The starting design is a 114-residue nanobody modelled against the bacterial arsenate-mycothiol transferase ArsC2.

Target sequence: MKKRVLFLCTGNSCRSQMGEGLLRHQFGDHFEALSAGSKPSGYVHPKAIEAMAELGIDISDYRSKSINEYVPPAGEQPDLVISVCDSAAEECPTFPGKVERIHIPFDDPAHAEGTEEEIMAVFRRVRDEIKAMVEERFGE

Starting nanobody: QVQLQESGGGLVQAGGSLRLSCAASGSVSSLDYMGWYRQAPGKQREFVAISRGSFTVDAGSVKGRFTISRDNAKNTVYLQMNSLEPEDTAVYYCNVFRGRDDYWGQGTQVTVSA

Structure prediction before any mutation:
Amino acid sequence: MKKRVLFLCTGNSCRSQMGEGLLRHQFGDHFEALSAGSKPSGYVHPKAIEAMAELGIDISDYRSKSINEYVPPAGEQPDLVISVCDSAAEECPTFPGKVERIHIPFDDPAHAEGTEEEIMAVFRRVRDEIKAMVEERFGE
Amino acid sequence: QVQLQESGGGLVQAGGSLRLSCAASGSVSSLDYMGWYRQAPGKQREFVAISRGSFTVDAGSVKGRFTISRDNAKNTVYLQMNSLEPEDTAVYYCNVFRGRDDYWGQGTQVTVSA
Repeated sequence: MKKRVLFLCTGNSCRSQMGEGLLRHQFGDHFEALSAGSKPSGYVHPKAIEAMAELGIDISDYRSKSINEYVPPAGEQPDLVISVCDSAAEECPTFPGKVERIHIPFDDPAHAEGTEEEIMAVFRRVRDEIKAMVEERFGE
Repeated sequence: QVQLQESGGGLVQAGGSLRLSCAASGSVSSLDYMGWYRQAPGKQREFVAISRGSFTVDAGSVKGRFTISRDNAKNTVYLQMNSLEPEDTAVYYCNVFRGRDDYWGQGTQVTVSA
């Protein structure tokens, strides 16, 4: 059975969606990639969609959704939760079964300021940092 | 400071076509995202398509049937919807993402009869 790995952020619009897409793309044969938010925004950020599309990964039909969808009996809990922002780590619910938790924070690219090009560069940087983390932790 | 007005919705038989338009008031750059989302009764709002410059992407459920296009001179985005199915029945919302801000229209109803 594939280990279920859930990326958790507040809005489930940027970082956690990119984490899900990267894990599924690189290691989906071995892991079930999931994502959720503690306070879901209701959409996937278009700069995250574009940044991932640059790597050939289509996340446009991913859904921004509540972590509570993964709390029994509403849904099946993950095996591992990776919280990618500080508030998500604090807001992660208690699960009835065993769930490993790790905290690996990344900058919130949705709060970046500057020209559109400068903001997009922050999305690419955070994407690449998450990619490196996924490769390190789930490679080999 | 962006206001969006959708038009072009209506009733259409399955297999038919519609073209939605969304005019933006205020400054919208070719570097801003303009796009379409939809919401069926009792469902969450879902992504349909977005455009920025030459970048476009369509949701898998509409791929090959819907085409987003944009006229930057008129600050207008279009959604050409072909081969419509009853499952496409929804309120379609125009959207602009600029920097840290998102703007939404009031929506236009599309109803596809069997």

Residues are numbered sequentially along each chain, not by an antibody scheme. All structures and binding effects are predictions, made by evaluating modelled interfaces rather than by experiment.

The nanobody sits over the target helix that carries P46, K47, I49, E50 and A53. Its Y33, I50, F55 and F97 pack around this helix, and its R52 forms a salt bridge with target E50. To one side, CDR3 reaches target E113 and E116; to the other, framework residues meet the target loop containing S60 and R63. Each variant is built on, and compared with, the best design so far, called the parent sequence.

## Y33F+V57A

Binder Y33, in CDR1, packs against target P46, K47 and E50 and hydrogen-bonds to E50, while V57, in CDR2, rests on target S60. Predicted binding is much weaker after these replacements, and no reliable pose emerges. Losing the hydroxyl, shortening the valine, or both may be responsible.

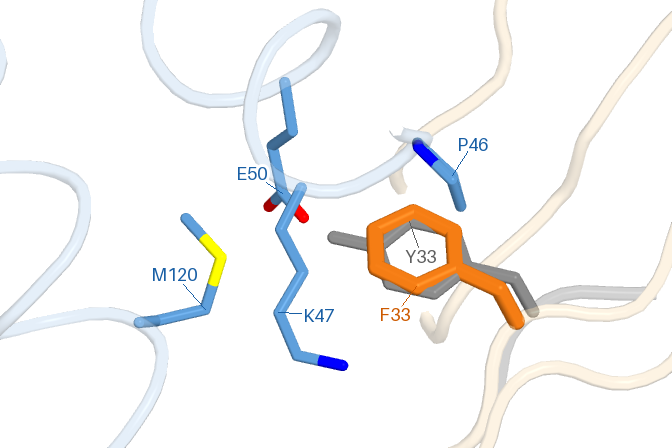
Y33F beside target P46, K47, E50 and M120, with the old side chain gray, the new one orange and target residues blue. Throughout, dashed lines are the polar contacts of just the one model drawn; the text goes by what most predictions agree on, which may be fewer bonds.

## R52Y+G99N+D102F

In CDR2, R52 pairs with target E50. In CDR3, the G99 backbone hydrogen-bonds to target E116, and D102 grazes target Y43. The combination is computed to be strongly unfavorable, leaving the nanobody's placement uncertain. Tyrosine cannot preserve the salt bridge, a plausible but unisolated cause.

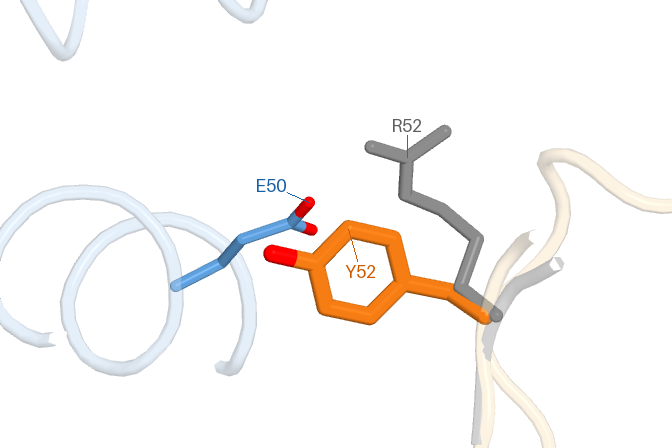
R52Y near target E50, with the variant laid onto the earlier design's pose.

## F55V+F97V

F55, in CDR2, covers target I49, E50 and A53, and F97, in CDR3, lies against target Y43 and P46. Predicted affinity is far lower with valine at both positions, and the complex cannot be modelled with confidence. Removing both rings may sacrifice too much nonpolar packing.

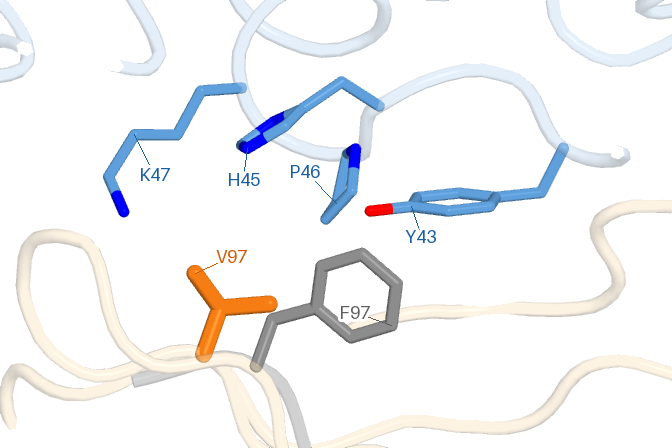
F97V beside target Y43, H45, P46 and K47.

## G99R+R100Q

These CDR3 neighbors supply the backbone hydrogen bond to target E116 and a salt bridge to target E113, respectively. Predicted binding is essentially unchanged, and the parent sequence stays. R99 keeps the backbone bond, while Q100 hydrogen-bonds to the backbone of target A112. The E113 salt bridge appears dispensable, or its loss is compensated.

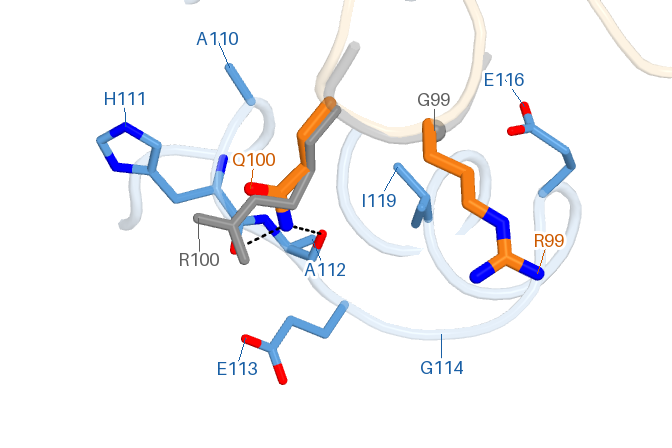
G99R and R100Q along the target segment from A110 to I119, including A112, E113 and E116.

## Y33A+F55I+F97M

All three original residues press aromatic rings against the target, together covering Y43 and the helix from P46 to A53. The variant is predicted to impair binding and has no dependable pose. The new side chains are still nonpolar, so hydrophobicity alone seems insufficient.

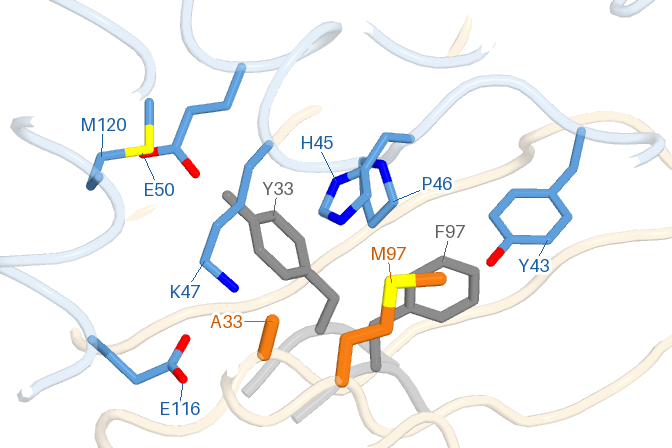
Y33A and F97M near target Y43, P46, K47 and E50.

## Y33E+F55L

Binder Y33 and F55 both contact target E50, amid their packing along the helix. Predicted affinity is much lower, and the model finds no convincing arrangement. A glutamate at position 33 could repel target E50, although the loss of either ring may also matter.

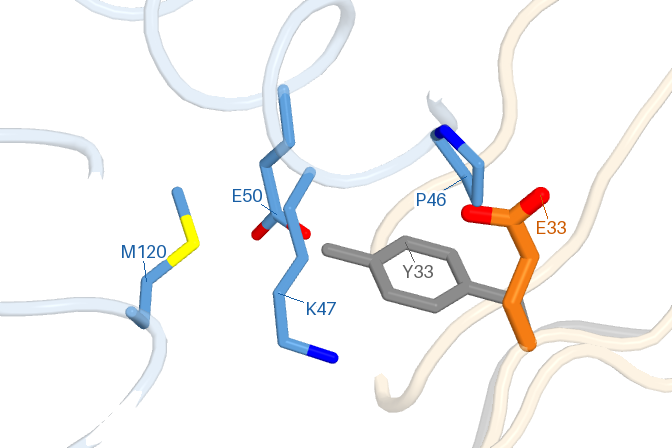
Y33E near target P46, K47 and E50, with the variant laid onto the earlier design's pose.

## F55E+F97I

Here the replacements fall on the rings over target I49, E50 and A53 and over target Y43 and P46. They are computed to be highly unfavorable, with the pose unresolved. Glutamate at 55 would bring negative charge to a partly nonpolar patch beside target E50, but its share of the loss is unknown.

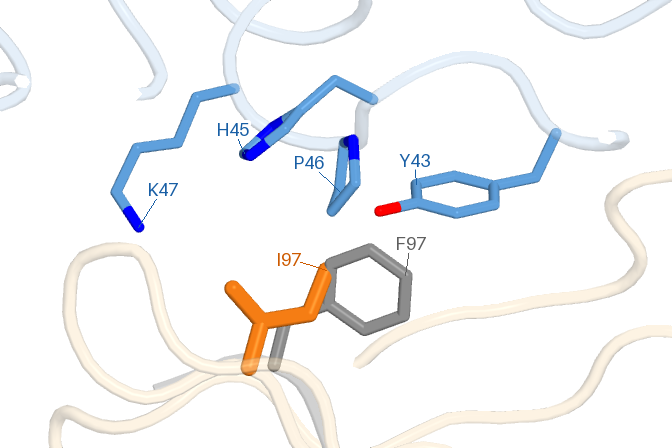
F97I beside target Y43, H45, P46 and K47.

## I50V+D58Y

Both positions are in CDR2, where I50 packs on target P46 and D58 only brushes target S60. Predicted affinity is higher, and this variant becomes the parent sequence.

V50 now scarcely reaches P46, while Y58 makes a hydrogen bond with target S60 involving the backbone. Binder Y37 gains a hydrogen bond to the target V44 backbone, binder F47 packs on target I49, and binder F97 adds target H45; binder V57 leaves S60. These scattered changes suggest that the nanobody settles slightly differently, which neither replacement can claim alone.

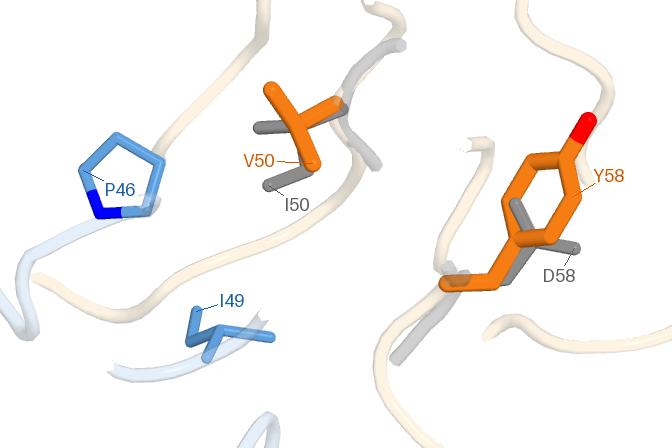
I50V and D58Y with target P46 and I49.

## L31F+Y33G+F97L

L31, in CDR1, is at the margin of target E116, Y33 holds the helix, and F97 spans target Y43, H45 and P46. The set is predicted to impair binding severely, and no trustworthy pose results. Glycine removes all of the tyrosine's side-chain contacts, making it a natural suspect.

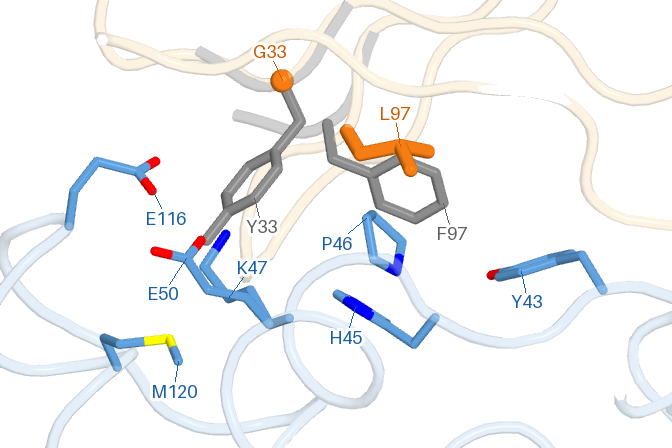
Y33G and F97L near target Y43, H45, P46, K47 and E50, with the variant laid onto the earlier design's pose.

## F97L+R98S+D102I

Within CDR3, F97 packs on target Y43, H45 and P46, whereas R98 and D102 make only glancing contact with target E116 and Y43, respectively. Predicted binding is stronger, so all three replacements are carried forward.

L97 packs on target H45, P46 and K47, I102 takes over Y43, and S98 remains peripheral. Framework Q44 also gains packing on target K65 and a hydrogen bond to target E69. Isoleucine probably suits the face of the Y43 ring better than aspartate does. Leucine is evidently acceptable at 97, which points to the CDR1 replacements in the preceding variant.

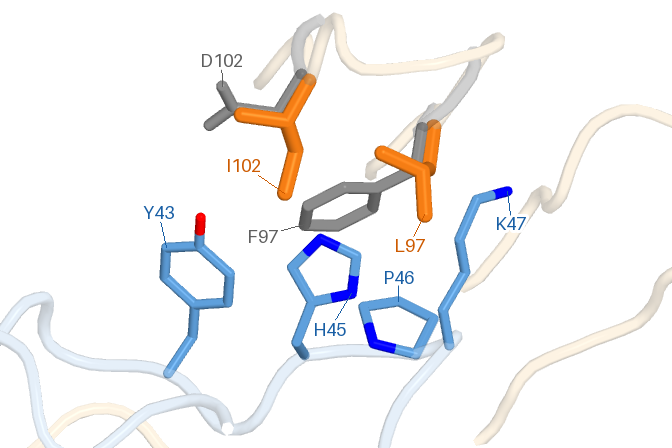
F97L and D102I beside target Y43, H45, P46 and K47.

## Y33L+G99R+R100F

Besides Y33 on the helix, this variant alters G99, bonded to target E116, and R100, which packs on target H111 and E113 and pairs with the latter. Predicted affinity is far lower, with no well-defined complex. Since G99R was tolerated in an earlier combination, Y33L or R100F is the likelier cause.

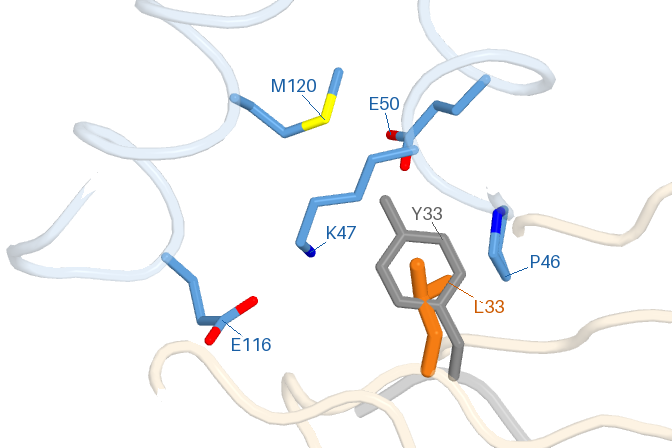
Y33L near target P46, K47, E50, E116 and M120.

## D101K+I102E

In CDR3, D101 has no persistent target contact, and I102 packs on target Y43. The pair is computed to be very unfavorable, and the binding mode becomes uncertain. Glutamate may spoil the nonpolar contact with Y43, though the charge reversal at 101 could also disturb the loop.

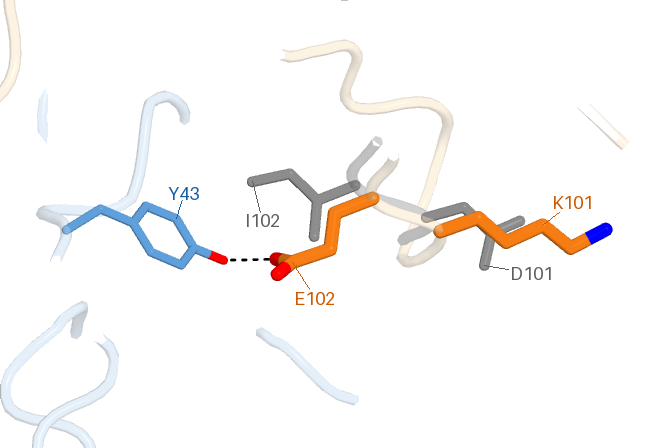
D101K and I102E near target Y43.

## Y58N+L97V+R100S

Binder Y58 has its backbone hydrogen bond with target S60, L97 covers target H45, P46 and K47, and R100 engages target H111 and E113. These replacements are predicted to improve binding and enter the parent sequence.

N58 barely meets S60, V97 packs only on P46, and S100 skims target A110, A112 and I119. The contacts diminish and so do not explain the gain; smaller side chains may simply ease the fit.

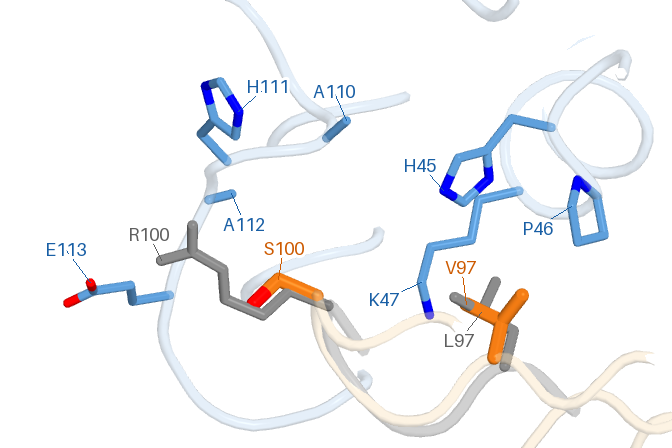
L97V and R100S with target H45, P46, K47 and A110 to E113.

## N58Y+V97F

N58 lies lightly against target S60, and V97 sits on target P46. With aromatic residues restored at both positions, predicted binding is much weaker. Yet Y58 recovers its hydrogen bond, F97 again covers target Y43, H45 and P46, and binder F55 adds packing on target I49. More contact is not necessarily a better fit; with I102 now on Y43, the ring at 97 may crowd the site.

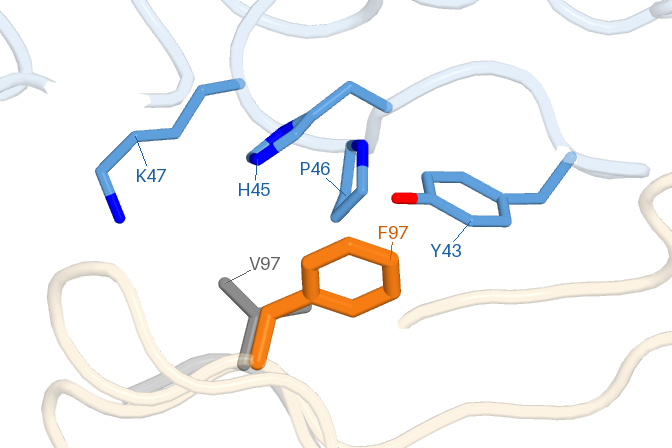
V97F beside target Y43, H45, P46 and K47.

## V57I+V97F+S100R

V57 now packs on target I49 and V97 on target P46, while S100 is loosely near target A110, A112 and I119. Predicted affinity is lower. I57 keeps I49, F97 spreads over Y43, H45 and P46, and R100 packs on target H111 and A112 and regains the E113 salt bridge. V97F is common to this loss and the last, which implicates it without isolating it.

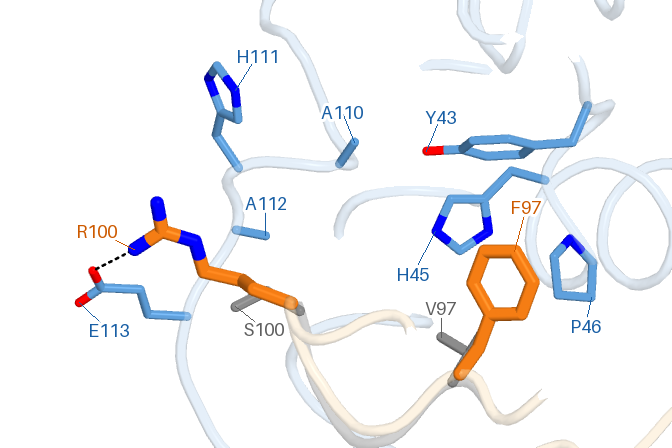
V97F and S100R with target Y43, H45, P46 and A110 to E113.

## Y33I+N95V

Y33 retains its packing and hydrogen bond on the helix, and N95, in CDR3, just reaches target P46. The variant is predicted to impair binding greatly.

I33 packs on target P46 and K47 but loses E50, and V95 makes no stable contact. Binder Q44 loses target K65 and E69, and binder R52 approaches the like-charged target R124. Binder G99 gains a backbone hydrogen bond with target K47. The pattern suggests a shift in pose once the tyrosine's hold on E50 is gone.

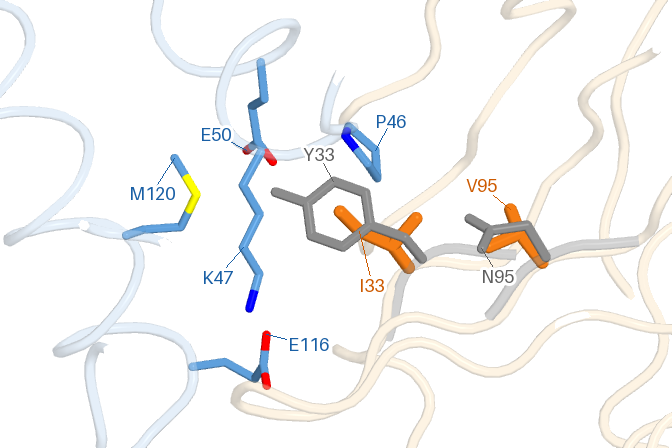
Y33I and N95V near target P46, K47, E50, E116 and M120.

## L31F+Y33F

In CDR1, L31 grazes target E116, and Y33 contacts target P46, K47 and E50. The replacements are computed to be unfavorable. F31 stays marginal, while F33 keeps the packing and adds target M120 but cannot hydrogen-bond to E50. Again binder R52 nears target R124 and binder G99 bonds to target K47. The hydroxyl therefore seems to help position the nanobody, although L31F may contribute to the loss.

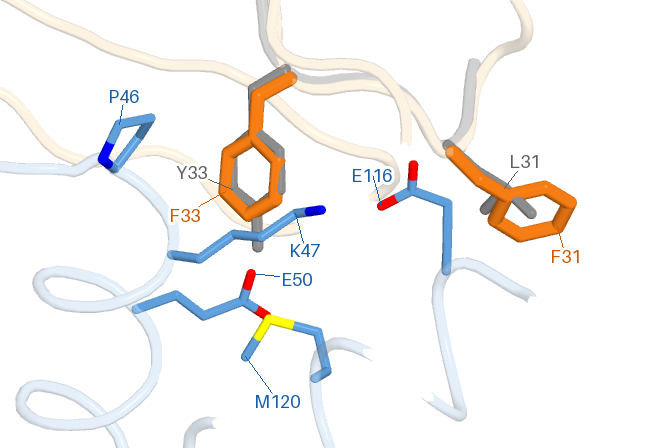
L31F and Y33F near target P46, K47, E50, E116 and M120.

## The resulting design

The best design carries I50V+D58N+F97V+R98S+R100S+D102I relative to the start. Its predicted binding is much stronger, and its interface is modelled with confidence.

Final nanobody: QVQLQESGGGLVQAGGSLRLSCAASGSVSSLDYMGWYRQAPGKQREFVAVSRGSFTVNAGSVKGRFTISRDNAKNTVYLQMNSLEPEDTAVYYCNVVSGSDIYWGQGTQVTVSA

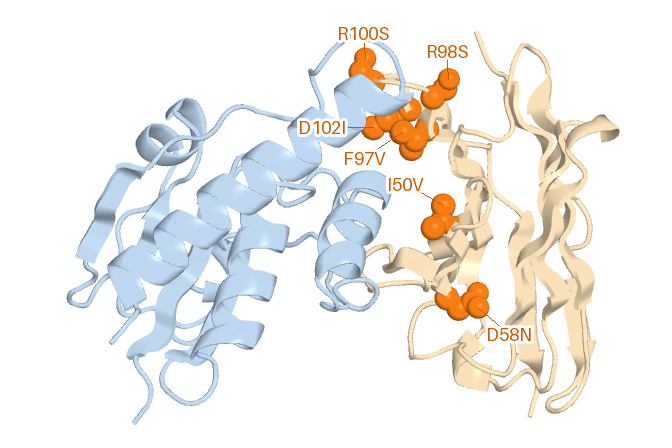
The final complex, with the target pale blue, the binder pale orange and side chains that differ from the start as orange spheres.

The predictions favor a binder anchored on the target helix from P46 to A53. Tyrosine at binder position 33 supplies both packing and a hydrogen bond to target E50, supported by arginine at 52 and phenylalanine at 55. Every variant that replaces one of these has weaker predicted binding, although none changes it alone.

Around this anchor, the models favor compact nonpolar side chains: valine at 97 on target P46, valine at 57 on target I49, and isoleucine at 102 on target Y43, which binder Y37 and W104 also cover. Framework Q44 and F47 and the backbone bond from G99 to target E116 help hold the edges. Small polar residues suffice at 58, 98 and 100, and the salt bridge to target E113 appears unnecessary. The predictions argue against acidic residues facing target E50 or Y43, and against an aromatic ring at 97 once I102 is in place, even where it adds contacts.